A binder for the probable dihydroxyacetone kinase regulator from Bacillota has a mixed surface to cover. The site is built mostly from helices, with aromatic and aliphatic side chains lying beside acidic and basic ones, so a partner must bury oily patches without stranding charges away from water. Every structure and outcome described here is a computed prediction, and none comes from an experiment.

The target sequence is: MKKTKETIIDAFWQLLEEKPFNKITVQNIVERCHLNRNTFYYHFQDIPNLAEYTVKSWADQIIQNNYEFGSPMTCLAPLIEECNQHKKAFQHLYNSSQKDEFITYMNHVALHIVKLFMKQSSHYVSRSEQEKETLIHFYKCLMIGILIDWLEAQGDYDLKLFVEKIYHLIDSSSQTLL

The starting design, a 64-residue minibinder, is: DDEEDPNETPSEKLQRLARKATRRARRLIAEAENDPDGSPEERRRKLELAARIARFLSFFPFFV

The binder meets the site with two helices. The first runs past target residues C141, G145, D149 and F162, and the second passes target L169, I166 and I170 before ending in a phenylalanine-rich stretch near target Y139. Each variant is made from, and compared with, the best design so far, called the reference. All residues mentioned with numbers above 64 belong to the target, and the rest to the binder.

The first variant combines T to V at position 22, K to R at position 46 and R to A at position 55. Binder T22 rests against target I146, D149 and F162, K46 has no lasting partner, and R55 hydrogen-bonds to target S173 and the backbone of I170. The variant is far less likely to bind, by the model, and has no reliable placement. Losing the arginine's hydrogen bonds may contribute, but the three effects cannot be separated.

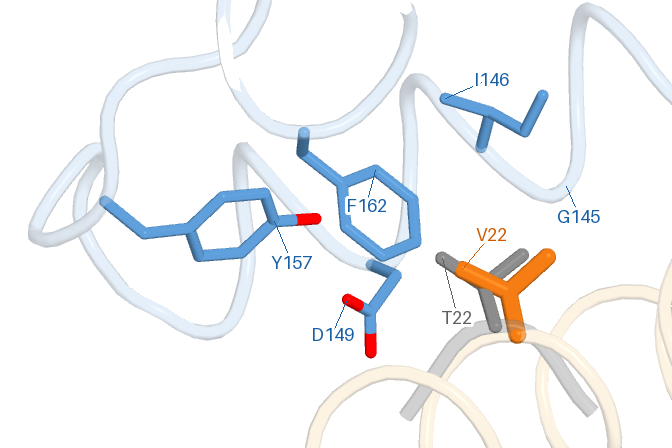
T to V at position 22 is shown with the old side chain gray, the new one orange, and target residues including I146, D149 and F162 blue. Each close-up shows one of several predicted models, with close polar atoms joined by dashes; the description keeps to bonds found in a majority of the models.

Next comes A to L at position 50, in the second helix, where the alanine only grazes target L169. This mutation is expected to enhance affinity greatly, and the variant becomes the reference. Leucine sits against L169, probably burying nonpolar surface that a methyl group can hardly reach. Elsewhere, binder A25 and I29 gain contact with target F162, while F62 and F63 leave target F117 and P72, respectively.

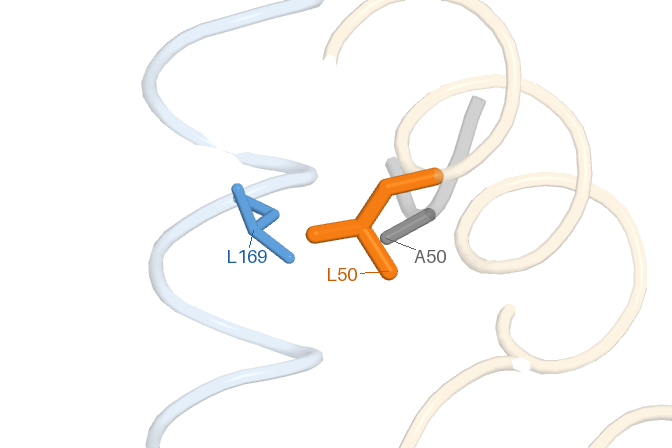
A to L at position 50 is shown beside target L169.

In the terminal loop, F to M at position 63 replaces a ring lying against target Y124 and R127. Predicted affinity is essentially unchanged, so the reference stays. Methionine finds no consistent partner, which suggests that the ring's contacts are worth little in this design.

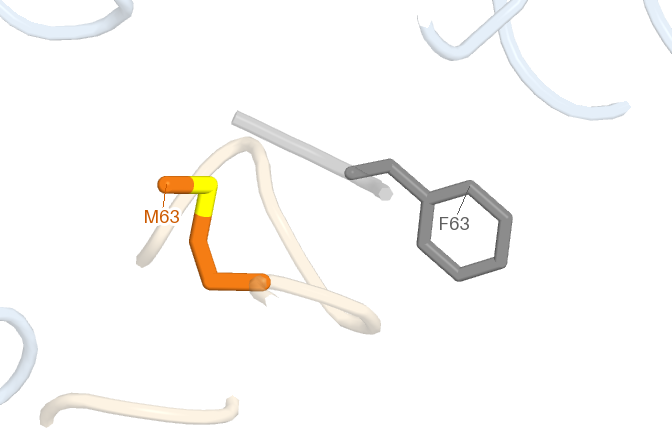
F to M at position 63 is shown with the old binder laid onto the new pose and no target residue close enough to draw.

The mutation I to S at position 29 alters a first-helix residue that touches target F162 and K165. By the model, binding becomes much less likely, and no dependable pose emerges. Serine is short and polar, so it presumably cannot replace the cover that isoleucine gives to the aromatic ring and the lysine's hydrocarbon stem.

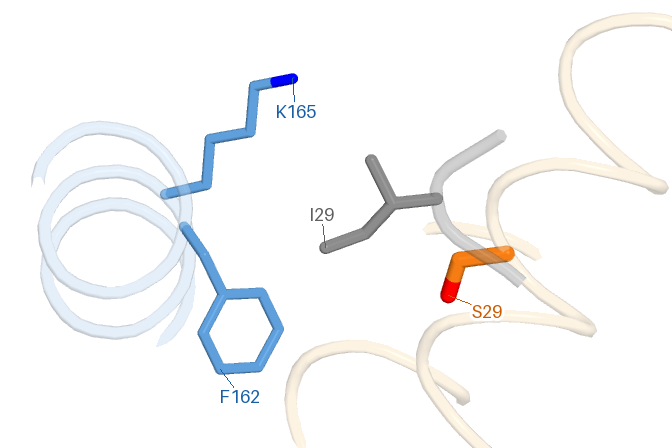
I to S at position 29 is overlaid on the earlier pose, beside target F162 and K165.

One turn back, R to Y at position 26 exchanges an arginine that forms a salt bridge with target D149 and lies along Y157 and F162. The change is expected to reduce affinity. The binder adopts a different pose, in which the tyrosine has no stable contact. Arginine probably suits this spot because it offers both a charged tip for the acid and a long stem for the rings.

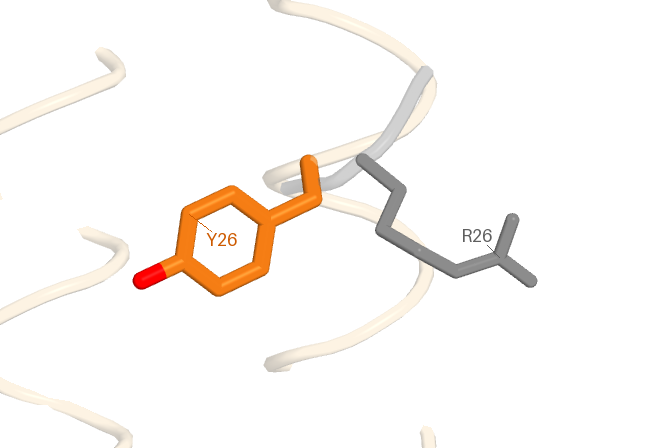
R to Y at position 26 is shown with the old binder laid onto the new pose and no target residue within drawing range.

Another variant joins L to P at position 14, R to V at position 23 and F to M at position 59. Binder L14 contacts target F138 and C141, R23 brushes D149 and E152, and F59 leans on Y139 while making a backbone hydrogen bond to it. Expected affinity falls steeply, and the binder cannot be placed with confidence. Proline is a plausible cause, since it lacks the amide hydrogen that a helix uses, but it is not tested alone.

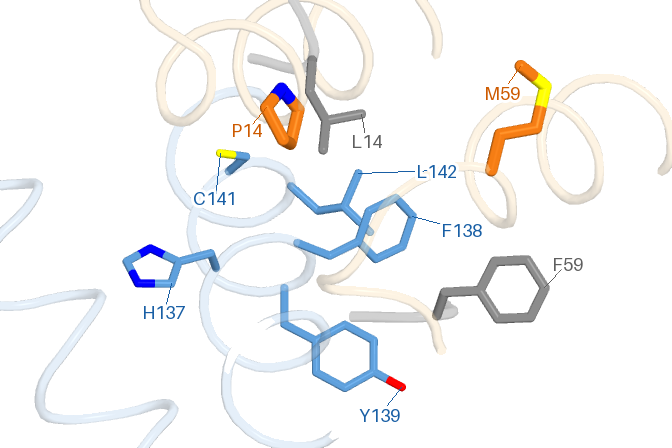
F to M at position 59 and L to P at position 14 are overlaid on the earlier pose, near target F138, Y139 and C141.

The second helix then receives R to V at position 55, F to I at position 60 and F to M at position 62. In the reference, R55 only skims target S173 and L177, and both phenylalanines make marginal contact with Y139. This combination is far less likely to bind, by the model, and yields no trustworthy pose. Such faint contacts do not explain so large a loss.

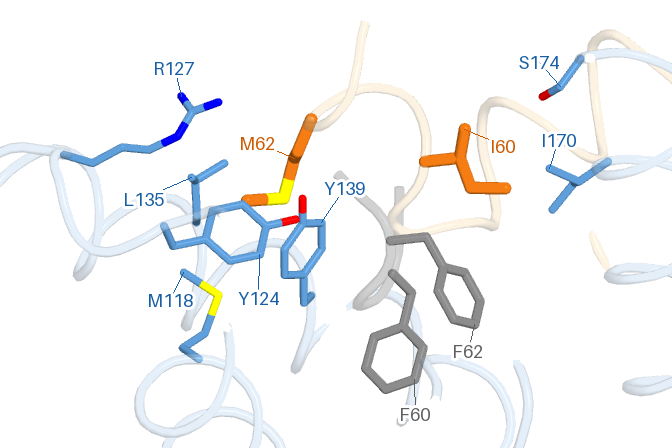
F to I at position 60 and F to M at position 62 are overlaid on the earlier pose, with target residues including Y124, Y139 and I170.

With P to M at position 61, the residue replaced is a proline that scarcely reaches target Y139. The model finds binding about as likely as before, and the mutation is not kept. Methionine does reach target P72, M73 and Y167, a reminder that new contacts need not bring a net gain.

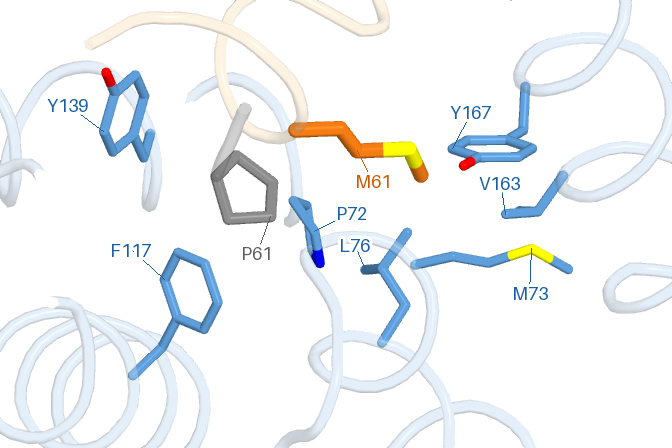
P to M at position 61 is shown among target residues including P72, M73 and Y167.

The following variant carries K to L at position 20, S to L at position 58 and P to L at position 61. Binder K20 has no regular partner, S58 touches target I170, and P61 again grazes Y139. Together the mutations are expected to enhance affinity, and all three enter the reference. L58 lies against target I166, Y167 and I170, L61 meets P72 and Y167, and L20 stays off the interface. Binder R23 also gains salt bridges to target D149 and E152. Better filling of a hydrophobic patch is the likely benefit, though this variant cannot assign it to one leucine.

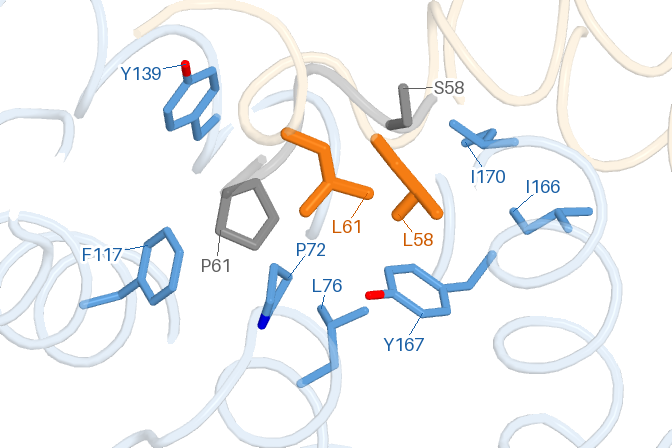
S to L at position 58 and P to L at position 61 are shown with target residues including P72, I166, Y167 and I170.

The mutation A to E at position 30 adds a charge where the first helix makes no persistent contact with the target. Expected affinity holds level, and the reference is retained. Glutamate also finds no partner and probably faces water. The bridge from binder R23 to target E152 disappears at no evident cost.

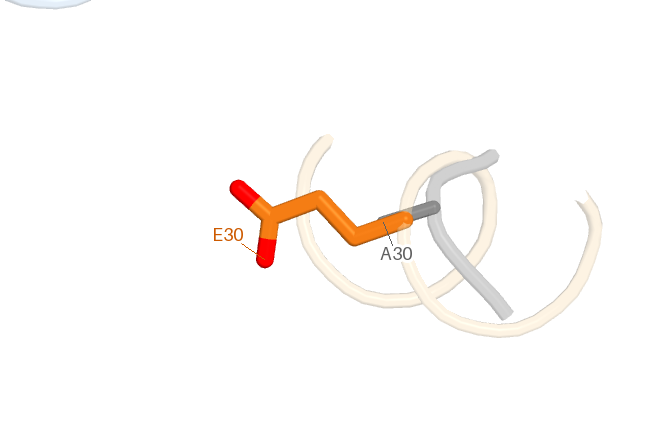
A to E at position 30 is shown, with no target residue near enough to draw.

Next, R to Q at position 19 accompanies A to V at position 25 and A to S at position 54. Binder R19 stretches over target G145, I148 and D149 to a salt bridge with E152, while A25 touches F162 and A54 touches I166 and I170. The variant is less likely to bind, by the model. The new residues keep those neighbours except E152, but binder I29 loses target K165 and L57 loses I166. The missing charge or crowding at either alanine site could be responsible.

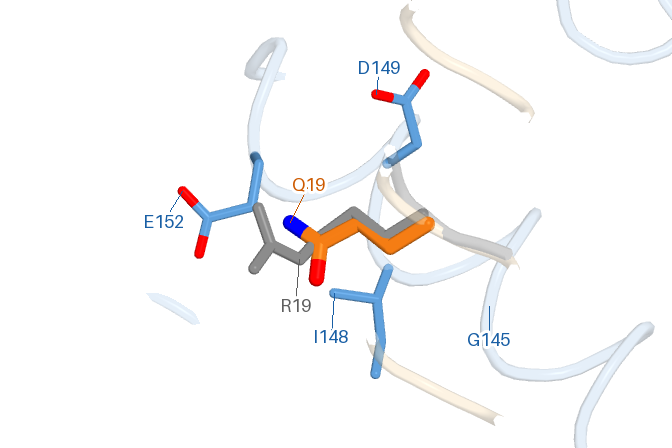
R to Q at position 19 is shown with target G145, I148, D149 and E152.

The mutation F to G at position 59 removes a side chain that rests on target F138 and Y139. It is expected to enhance affinity and is carried forward. Glycine itself hardly touches target I170, but binder L61 gains C75 and F117, and F62 gains D171. Meanwhile R23 gives up both salt bridges and L58 loses I170. Removing the ring, or freeing the backbone, may let the end of the helix settle more favourably.

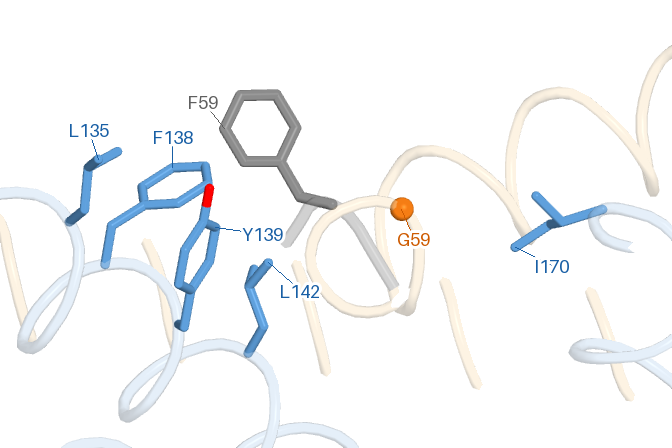
F to G at position 59 is shown with target residues including F138, Y139 and I170.

In this reference, L to A at position 58 shortens a side chain nestled among target L76, I166 and Y167. Binding becomes less likely, by the model. Alanine retains only Y167, while binder L61 loses target C75 and F62 loses Y167 and D171. This single mutation supports a role for L58 itself, probably in both filling the patch and positioning its neighbours.

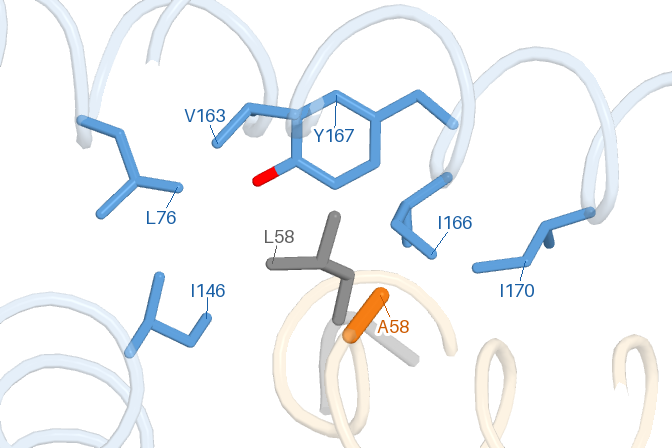
L to A at position 58 is shown with target residues including L76, I166 and Y167.

A charge reversal follows, R to E at position 19, where arginine still covers target G145, I148 and D149 and pairs with E152. Predicted affinity stays about the same, and the reference keeps its arginine. Glutamate preserves the first three contacts, although it brings a like charge near E152. The salt bridge therefore seems dispensable, which points to positions 25 and 54 as likelier causes of the loss in the variant containing Q19.

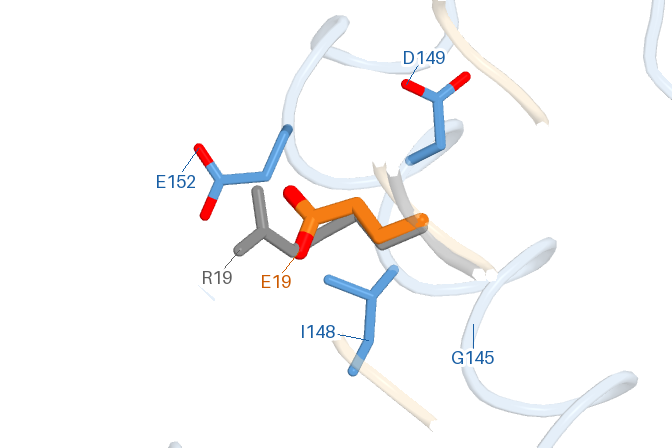
R to E at position 19 is shown with target G145, I148, D149 and E152.

The mutation A to T at position 25 changes the methyl group that faces target F162. It is expected to reduce affinity sharply. Threonine touches both F162 and I166, but binder L57 loses I166, and L58 and L61 both lose target Y167. A branched side chain may wedge the binder out of its close fit, as valine may have done earlier.

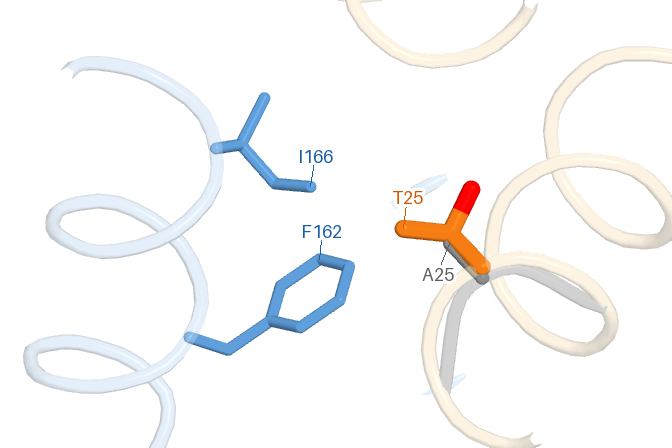
A to T at position 25 is shown beside target F162 and I166.

On the second helix, A to N at position 54 replaces an alanine set against target I166 and I170. By the model, this variant is much less likely to bind. Asparagine keeps both neighbours, while binder L57 loses I166, as it does in the variant containing S54. A larger, polar group probably pays to shed water here without finding hydrogen-bond partners on the isoleucine side chains.

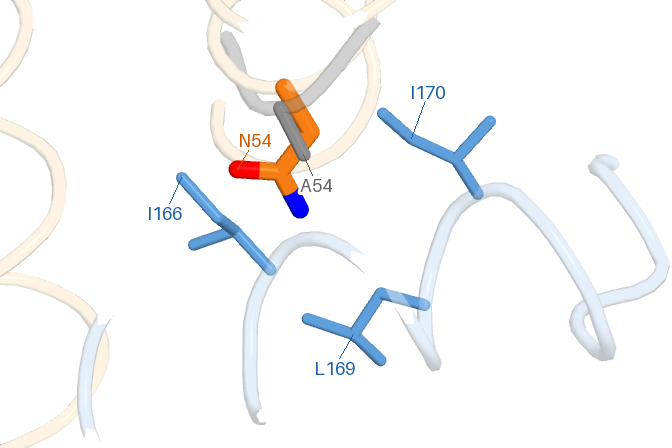
A to N at position 54 is shown with target I166, L169 and I170.

The alanine facing target F162 changes again with A to E at position 25. A large drop in affinity is expected, and the model offers no convincing placement. Glutamate would bring both bulk and charge against the ring, and limited room would account for the results with valine, threonine and glutamate alike.

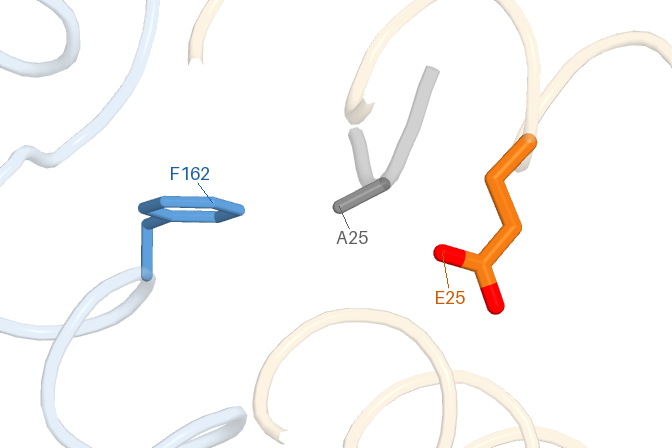
A to E at position 25 is overlaid on the earlier pose, beside target F162.

The best design overall is the variant that introduces G59, which also carries L20, L50, L58 and L61. It is far more likely to bind than the starting design, by the model, and its interface is predicted with confidence.

Its sequence is: DDEEDPNETPSEKLQRLARLATRRARRLIAEAENDPDGSPEERRRKLELLARIARFLLGFLFFV

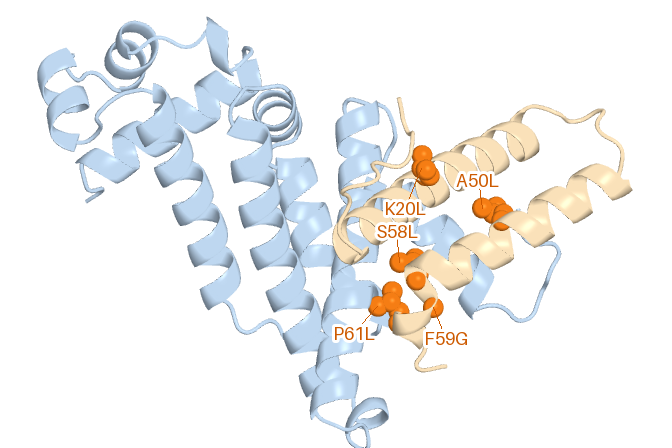
The whole final complex is shown with the target pale blue, the binder pale orange and the side chains that differ from the start as orange spheres.

For this target, the predictions favor nonpolar side chains sized to the space available. Leucine suits binder position 50, against target L169, and position 58, among L76, I166 and Y167. Isoleucine at position 29 covers target F162 and K165. Leucine at position 61 reaches the patch around target P72 and F117, although its own contribution is not isolated, and glycine is preferred to phenylalanine at nearby position 59. Positions 25 and 54 do best as alanine, tight against target F162 and the I166 and I170 pair, respectively.

Among the charges, the predictions favor arginine at position 26, where it meets both target D149 and the adjacent rings, whereas the salt bridges from positions 19 and 23 appear optional. Positions 30 and 63 tolerate the changes tried. The things to avoid are added bulk or polarity at the two close-fitting alanines, short side chains at positions 29, 50 and 58, and probably proline within the first helix.